Interviewer: A phenylalanine on an exposed target strand has both binder helices and a binder strand around it. The target is Stage V sporulation protein S from Bacillota: MKGADNIVEMKIGSGTKNGEKIRGYAPRCGKSLCELLKQNGEINIKSMGGAATNNAVKAIAHAQNLLEEENLGLIADSFVFKTEHMIREDGAEVDGVLLQIHTKLVA

The starting minibinder is: NEKDKEVKITREELVSRLRAHGFKVTPRNERKYIGLVLILYAAYSEDGDREAIEKAIEEAKKELEEFNQ

In silico complex, binder last:
Amino acid sequence: MKGADNIVEMKIGSGTKNGEKIRGYAPRCGKSLCELLKQNGEINIKSMGGAATNNAVKAIAHAQNLLEEENLGLIADSFVFKTEHMIREDGAEVDGVLLQIHTKLVA
Amino acid sequence: NEKDKEVKITREELVSRLRAHGFKVTPRNERKYIGLVLILYAAYSEDGDREAIEKAIEEAKKELEEFNQ
């Protein structure tokens, strides 16, 4: 999926499904990121919230390890920080924090 | 929509901001310090402006100082 800048996006979530942790979630994300970087040269990673962002950081570390086995690398060269403020119908404020990490393959 | 705050920062600028706050950033620890700031921003920030990034950096510094005491 390409975003507004025509860069392929990869969403990384909290790593839970039905309230249970997904086994090996961050390593799987890292493997996917590694493959996508080899295919596309660059990938925008999107995460919402603290748990998802922790997984994104771990996934980058895993992807770096995998790429190094092939004498390649990655660099995370820019970050977009966005807070979305929403007011529910009952008047309560709800905040979401979106982080976008631009990653590039390094040969 | 345009009411949401958004800040774009490069890796180089973020490292510069980390150093300005007293971090000794090297190639070996850069990713760890950046990762900590990203996690703290995403977990605790209520604003999406540059002040929120600066607050996340200071919070990271406090956590590391508390660990060493």

How do they meet?

Designer: That residue is target F81. The binder's first strand pairs with the backbone there and at F79, while its second helix covers both rings and reaches target T53, N54 and V57. All structures and binding effects here come from computation, not measurement.

Interviewer: Would T10S with R11Y make the binder better?

Designer: Probably not; it looks far worse, with no reliable pose. T10 only grazed the target, while R11 packed against target I75 and D77 and paired with D77's backbone. Losing arginine beside that acid may matter, but neither change is isolated.

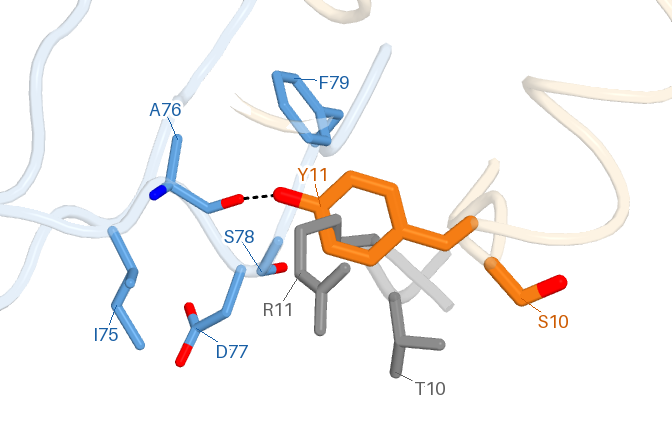
T10S and R11Y near target I75 to F79, with old side chains gray, new ones orange and target residues blue. Dashes in these pictures mark polar contacts in a single prediction; the text follows the consensus of the predictions, so the two can differ.

Interviewer: Suppose the binder gets K24P. What happens to binding?

Designer: Predicted binding decreases. Neither residue steadily touches the target, so contacts don't explain it. Proline may strain this binder loop.

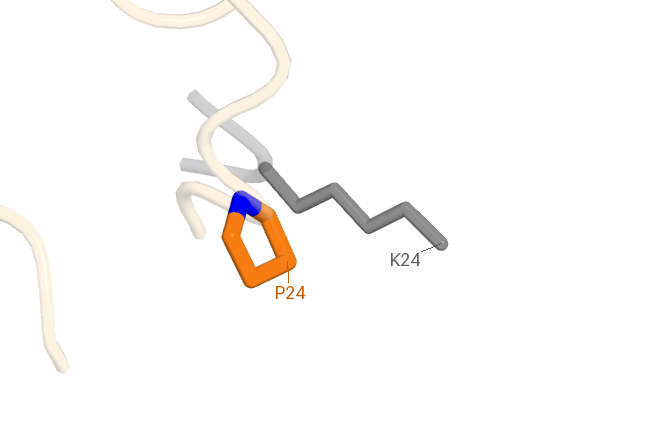
K24P, with no target residue close enough to draw.

Interviewer: Does K5R leave binding intact?

Designer: Yes, it's predicted to be essentially untouched. The lysine brushed target F81, K82 and T83; the arginine makes a backbone hydrogen bond with T83, without evident benefit. We keep lysine.

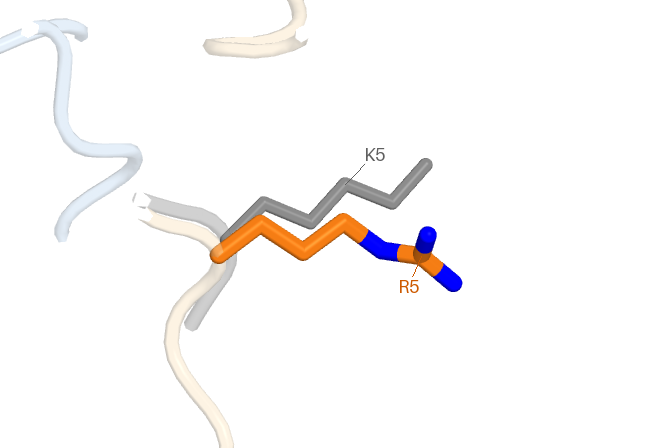
K5R, with no target residue near enough to show.

Interviewer: Is the D4E variant better, worse or a tie?

Designer: A predicted tie. Both acids sit in a binder loop without lasting target contact, so the starting sequence remains the working design.

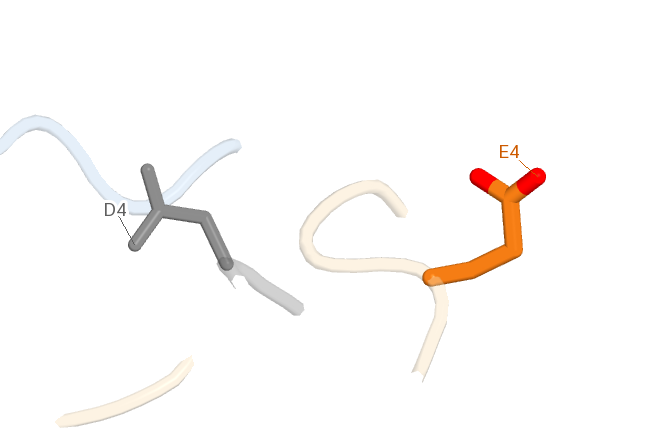
D4E, with the old binder laid onto the new pose and no target residue in range.

Interviewer: Would Y41M improve the binder?

Designer: Probably, yes. In the second helix, tyrosine lay against target F81 and V97. Methionine keeps only F81, while binder A42 gains contact with target G49. A slimmer, flexible side chain may let the helix settle closer. This becomes the working design.

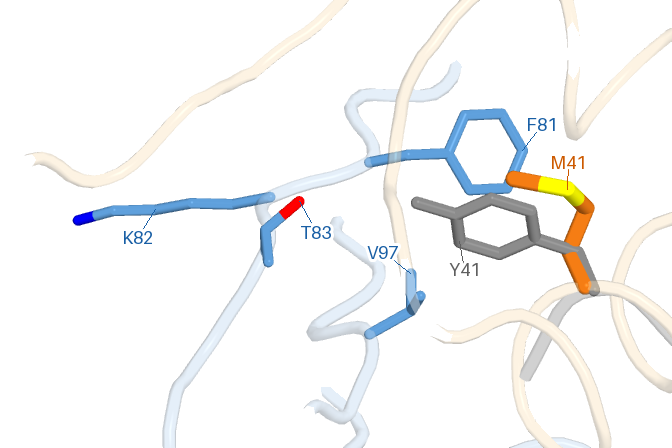
Y41M beside target F81, K82, T83 and V97.

Interviewer: What happens with L38Q and A42G together?

Designer: Predicted binding falls sharply, and no dependable pose emerges. L38 nestled among target F79, F81 and L99, and A42 against G49 and T53. Glutamine is polar for that greasy patch and glycine loosens helices, so either could be responsible.

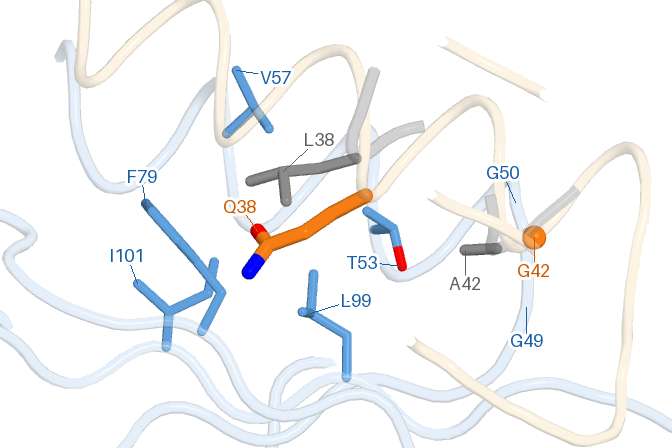
L38Q and A42G laid onto the earlier pose, near target G49, T53, F79 and L99.

Interviewer: Does binding survive N1Y with R31V?

Designer: No, the prediction is far worse. Binder position 1 has no steady contact either way. R31 rested on target A61 and Q64; valine loses both, and binder I39 loses target V57. The blame can't be divided between the changes.

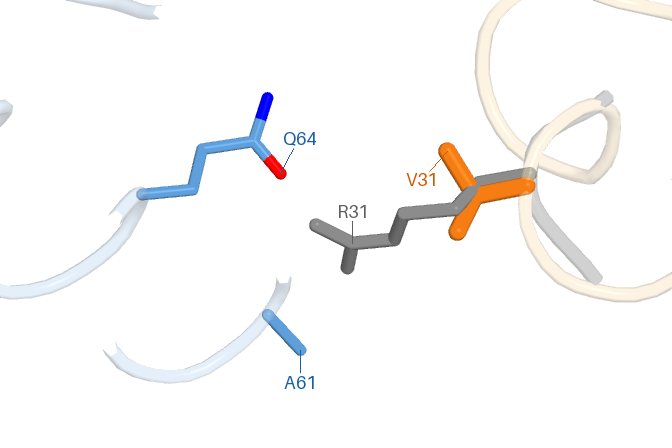
R31V near target A61 and Q64.

Interviewer: How would you tag E6K: better, worse or tie?

Designer: A tie, as modelled. Either side chain lies across target V80 and K82, so charge seems to matter little here, though binder I9 loses contact with target F81. E6 stays.

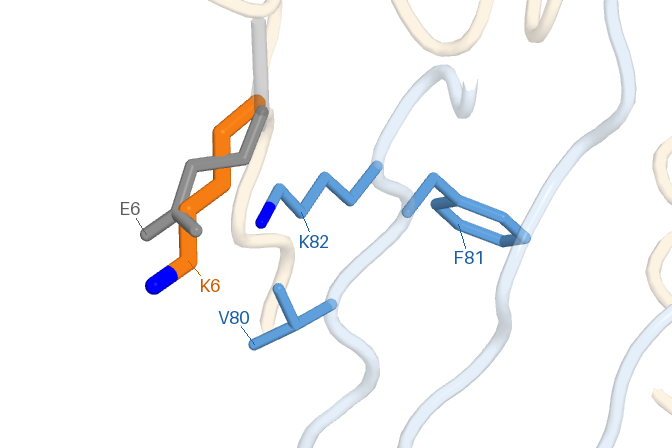
E6K beside target V80, F81 and K82.

Interviewer: Would A43Q plus E46D help?

Designer: Probably not; binding looks unchanged. Glutamine settles on target G50, which alanine only skimmed. Aspartate still brushes target T83 and D95 but no longer V97. Both positions seem peripheral, and neither change is kept.

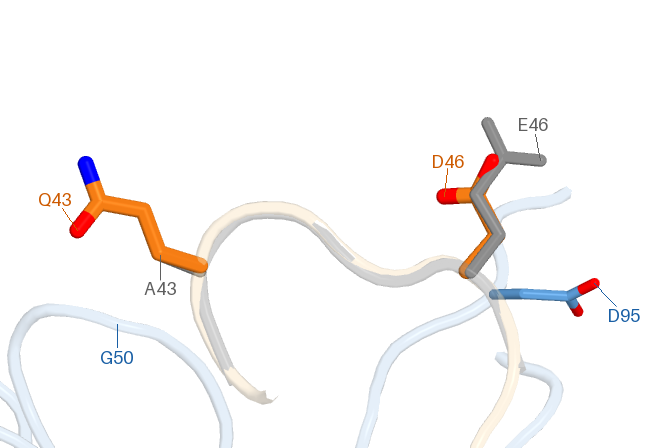
A43Q and E46D near target G50 and D95.

Interviewer: Say we introduce I39Q, M41F and A43Y. What follows?

Designer: A large predicted drop. I39 packed against target T53, N54 and V57, which glutamine merely grazes. F41 touches target F81 and regains V97, while binder A42 loses G49, as with the original tyrosine. Y43 hardly meets target G50. Poorer helix packing is plausible, but no single change is isolated.

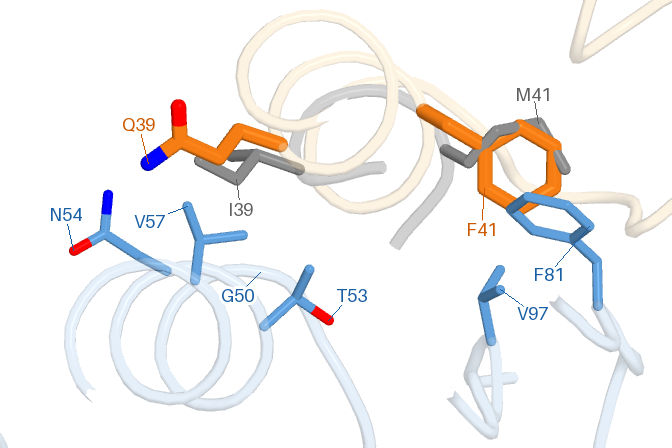
I39Q and M41F near target T53, N54, V57, F81 and V97.

Interviewer: Do K3Y, I9Q and A42H leave binding intact?

Designer: No, they're predicted to impair it severely, leaving no credible pose. K3 had no steady contact, but I9 paired with target F79 and covered both rings, and A42 sat against G49 and T53. Polarity at 9 or bulk at 42 could each hurt.

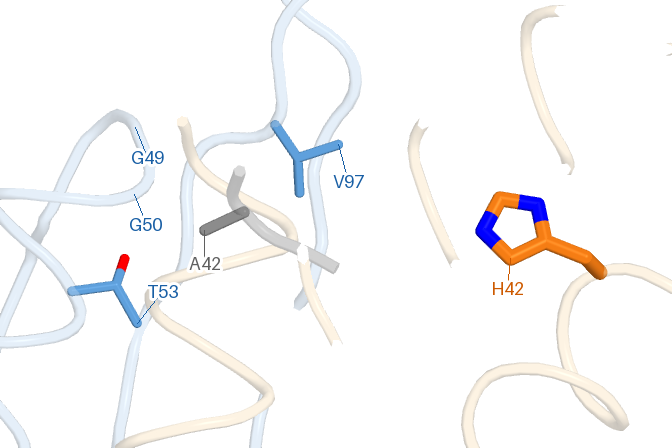
A42H laid onto the earlier pose, near target G49, G50, T53 and V97.

Interviewer: Better, worse or tie for M41P with E63V?

Designer: Far worse in the prediction, with no settled pose. M41 touched target F81, while E63 had no steady partner. I suspect proline disrupts the contact helix, although it isn't tried alone.

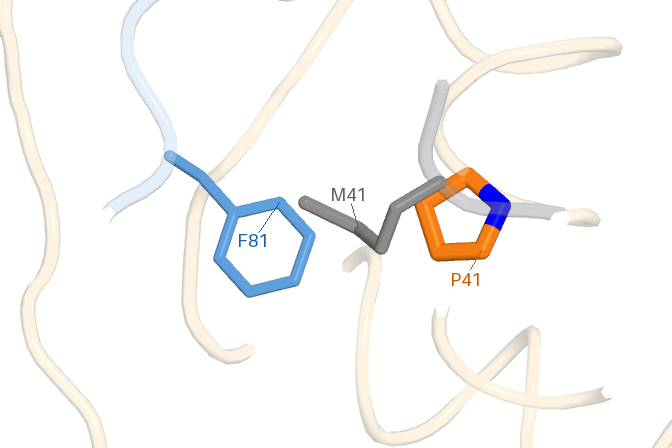
M41P beside target F81.

Interviewer: Would A42S with I53L make a better binder?

Designer: Probably, yes. Serine keeps alanine's contacts with target G49 and T53 and adds a hydrogen bond to T53. Binder L53 touches target F81 as isoleucine did, though binder I9 loses that ring. The small polar side chain plausibly helps, but the pair shares the credit, and both enter the working design.

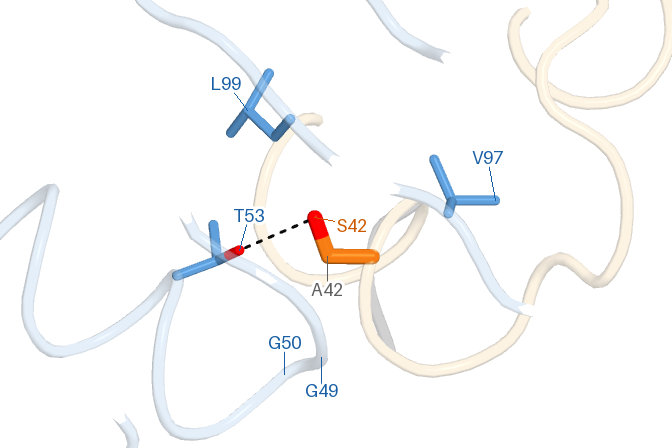
A42S near target G49, G50, T53, V97 and L99.

Interviewer: What does E12L do to binding?

Designer: It's predicted to weaken it greatly. Neither residue, in the first helix, steadily contacts the target. Yet binder I9, L38 and I39 lose their packing on target F79, L99 and V57 respectively, while binder S45 gains V97. The effect appears indirect.

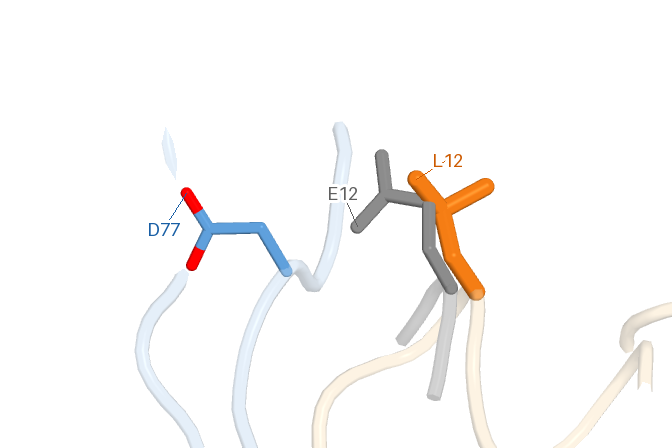
E12L near target D77.

Interviewer: Does I34A preserve binding?

Designer: No, it's modelled as far worse, without a trustworthy pose. Isoleucine reached from the second helix to target F79. Alanine presumably leaves a hole beside that ring.

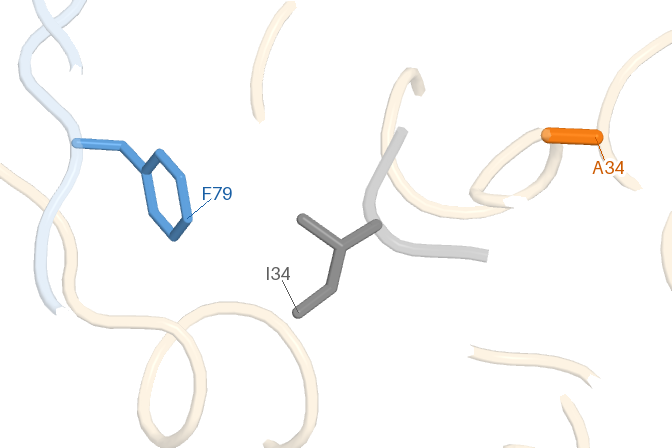
I34A laid onto the earlier pose, beside target F79.

Interviewer: And your tag for E12Q?

Designer: Far worse, by prediction. Again the position has no steady contact, but the pose shifts, and binder E6 and R31 lose target K82 and Q64. Both replacements remove a negative charge, which may support the binder's own structure; the contacts don't settle it.

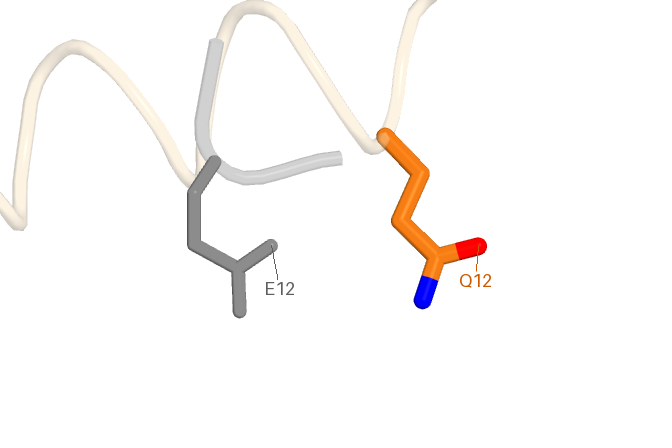
E12Q, with the old binder laid onto the new pose and no target residue nearby.

Interviewer: Would V7I with I9M be an improvement?

Designer: Probably not; it looks far worse, and no convincing pose remains. V7 and I9 paired with the backbone of target F81 and F79, with I9 also against F79's ring. Both replacements are hydrophobic, so shape or strand preference may matter.

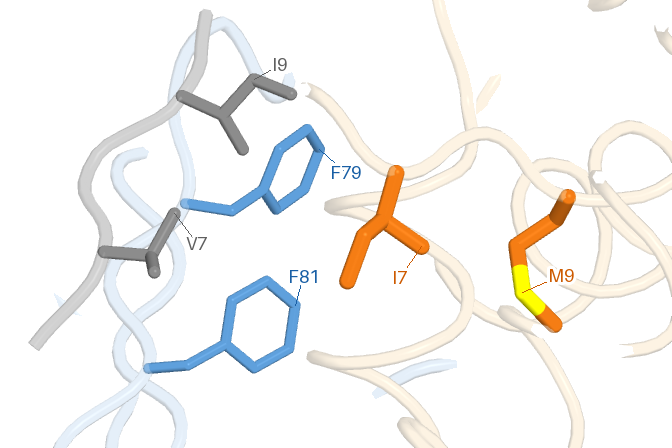
V7I and I9M laid onto the earlier pose, beside target F79 and F81.

Interviewer: Suppose we combine R31N, I39V and G48A. What happens?

Designer: Predicted binding increases, and all three are kept. A48 retains glycine's backbone hydrogen bond to target T83 and adds packing on F81 and K82. V39 holds target T53 and N54 but not V57, and N31 only brushes Q64, so arginine's packing there seems dispensable. Binder R11 gains a hydrogen bond to target A76's backbone, while binder E6 loses K82 and L53 loses F81. No change can be credited alone.

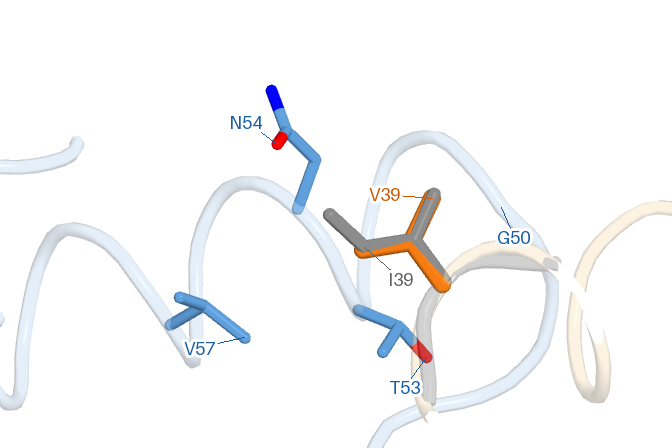
I39V near target G50, T53, N54 and V57.

Interviewer: Which design comes out best?

Designer: That one, predicted to be far better than the start, with a confident interface. It carries R31N, I39V, Y41M, A42S, G48A and I53L: NEKDKEVKITREELVSRLRAHGFKVTPRNENKYIGLVLVLMSAYSEDADREALEKAIEEAKKELEEFNQ

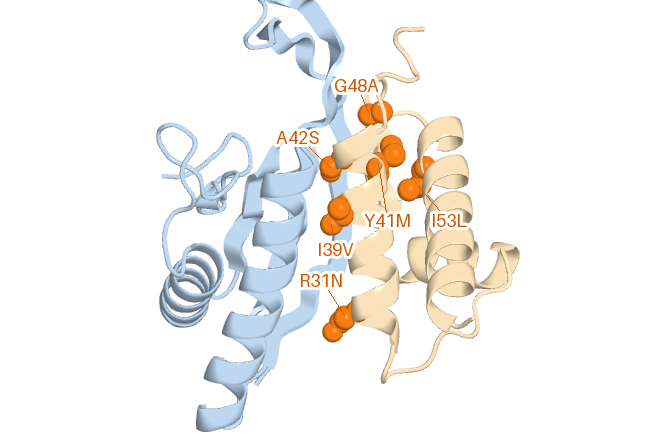
The final complex, target pale blue and binder pale orange, with side chains that differ from the start as orange spheres.

Interviewer: So what does this target want?

Designer: The predictions favor backbone pairing along target D77 to T83 through binder positions 5, 7, 9 and 11, with valine at 7, isoleucine at 9 and arginine at 11. They favor hydrophobic cover for target F79 and F81 from binder I9, L14, I34, L38 and a flexible M41. The best design also has a branched hydrophobic residue at 39, a small hydrogen-bonding one at 42 facing target T53, and alanine at 48.

They argue against shrinking I34, proline at 24, and replacing E12, despite its lack of contacts. On evidence from combined changes only, they also disfavor polar residues at 9, 38 and 39, proline in the contact helix, and bulk at 42.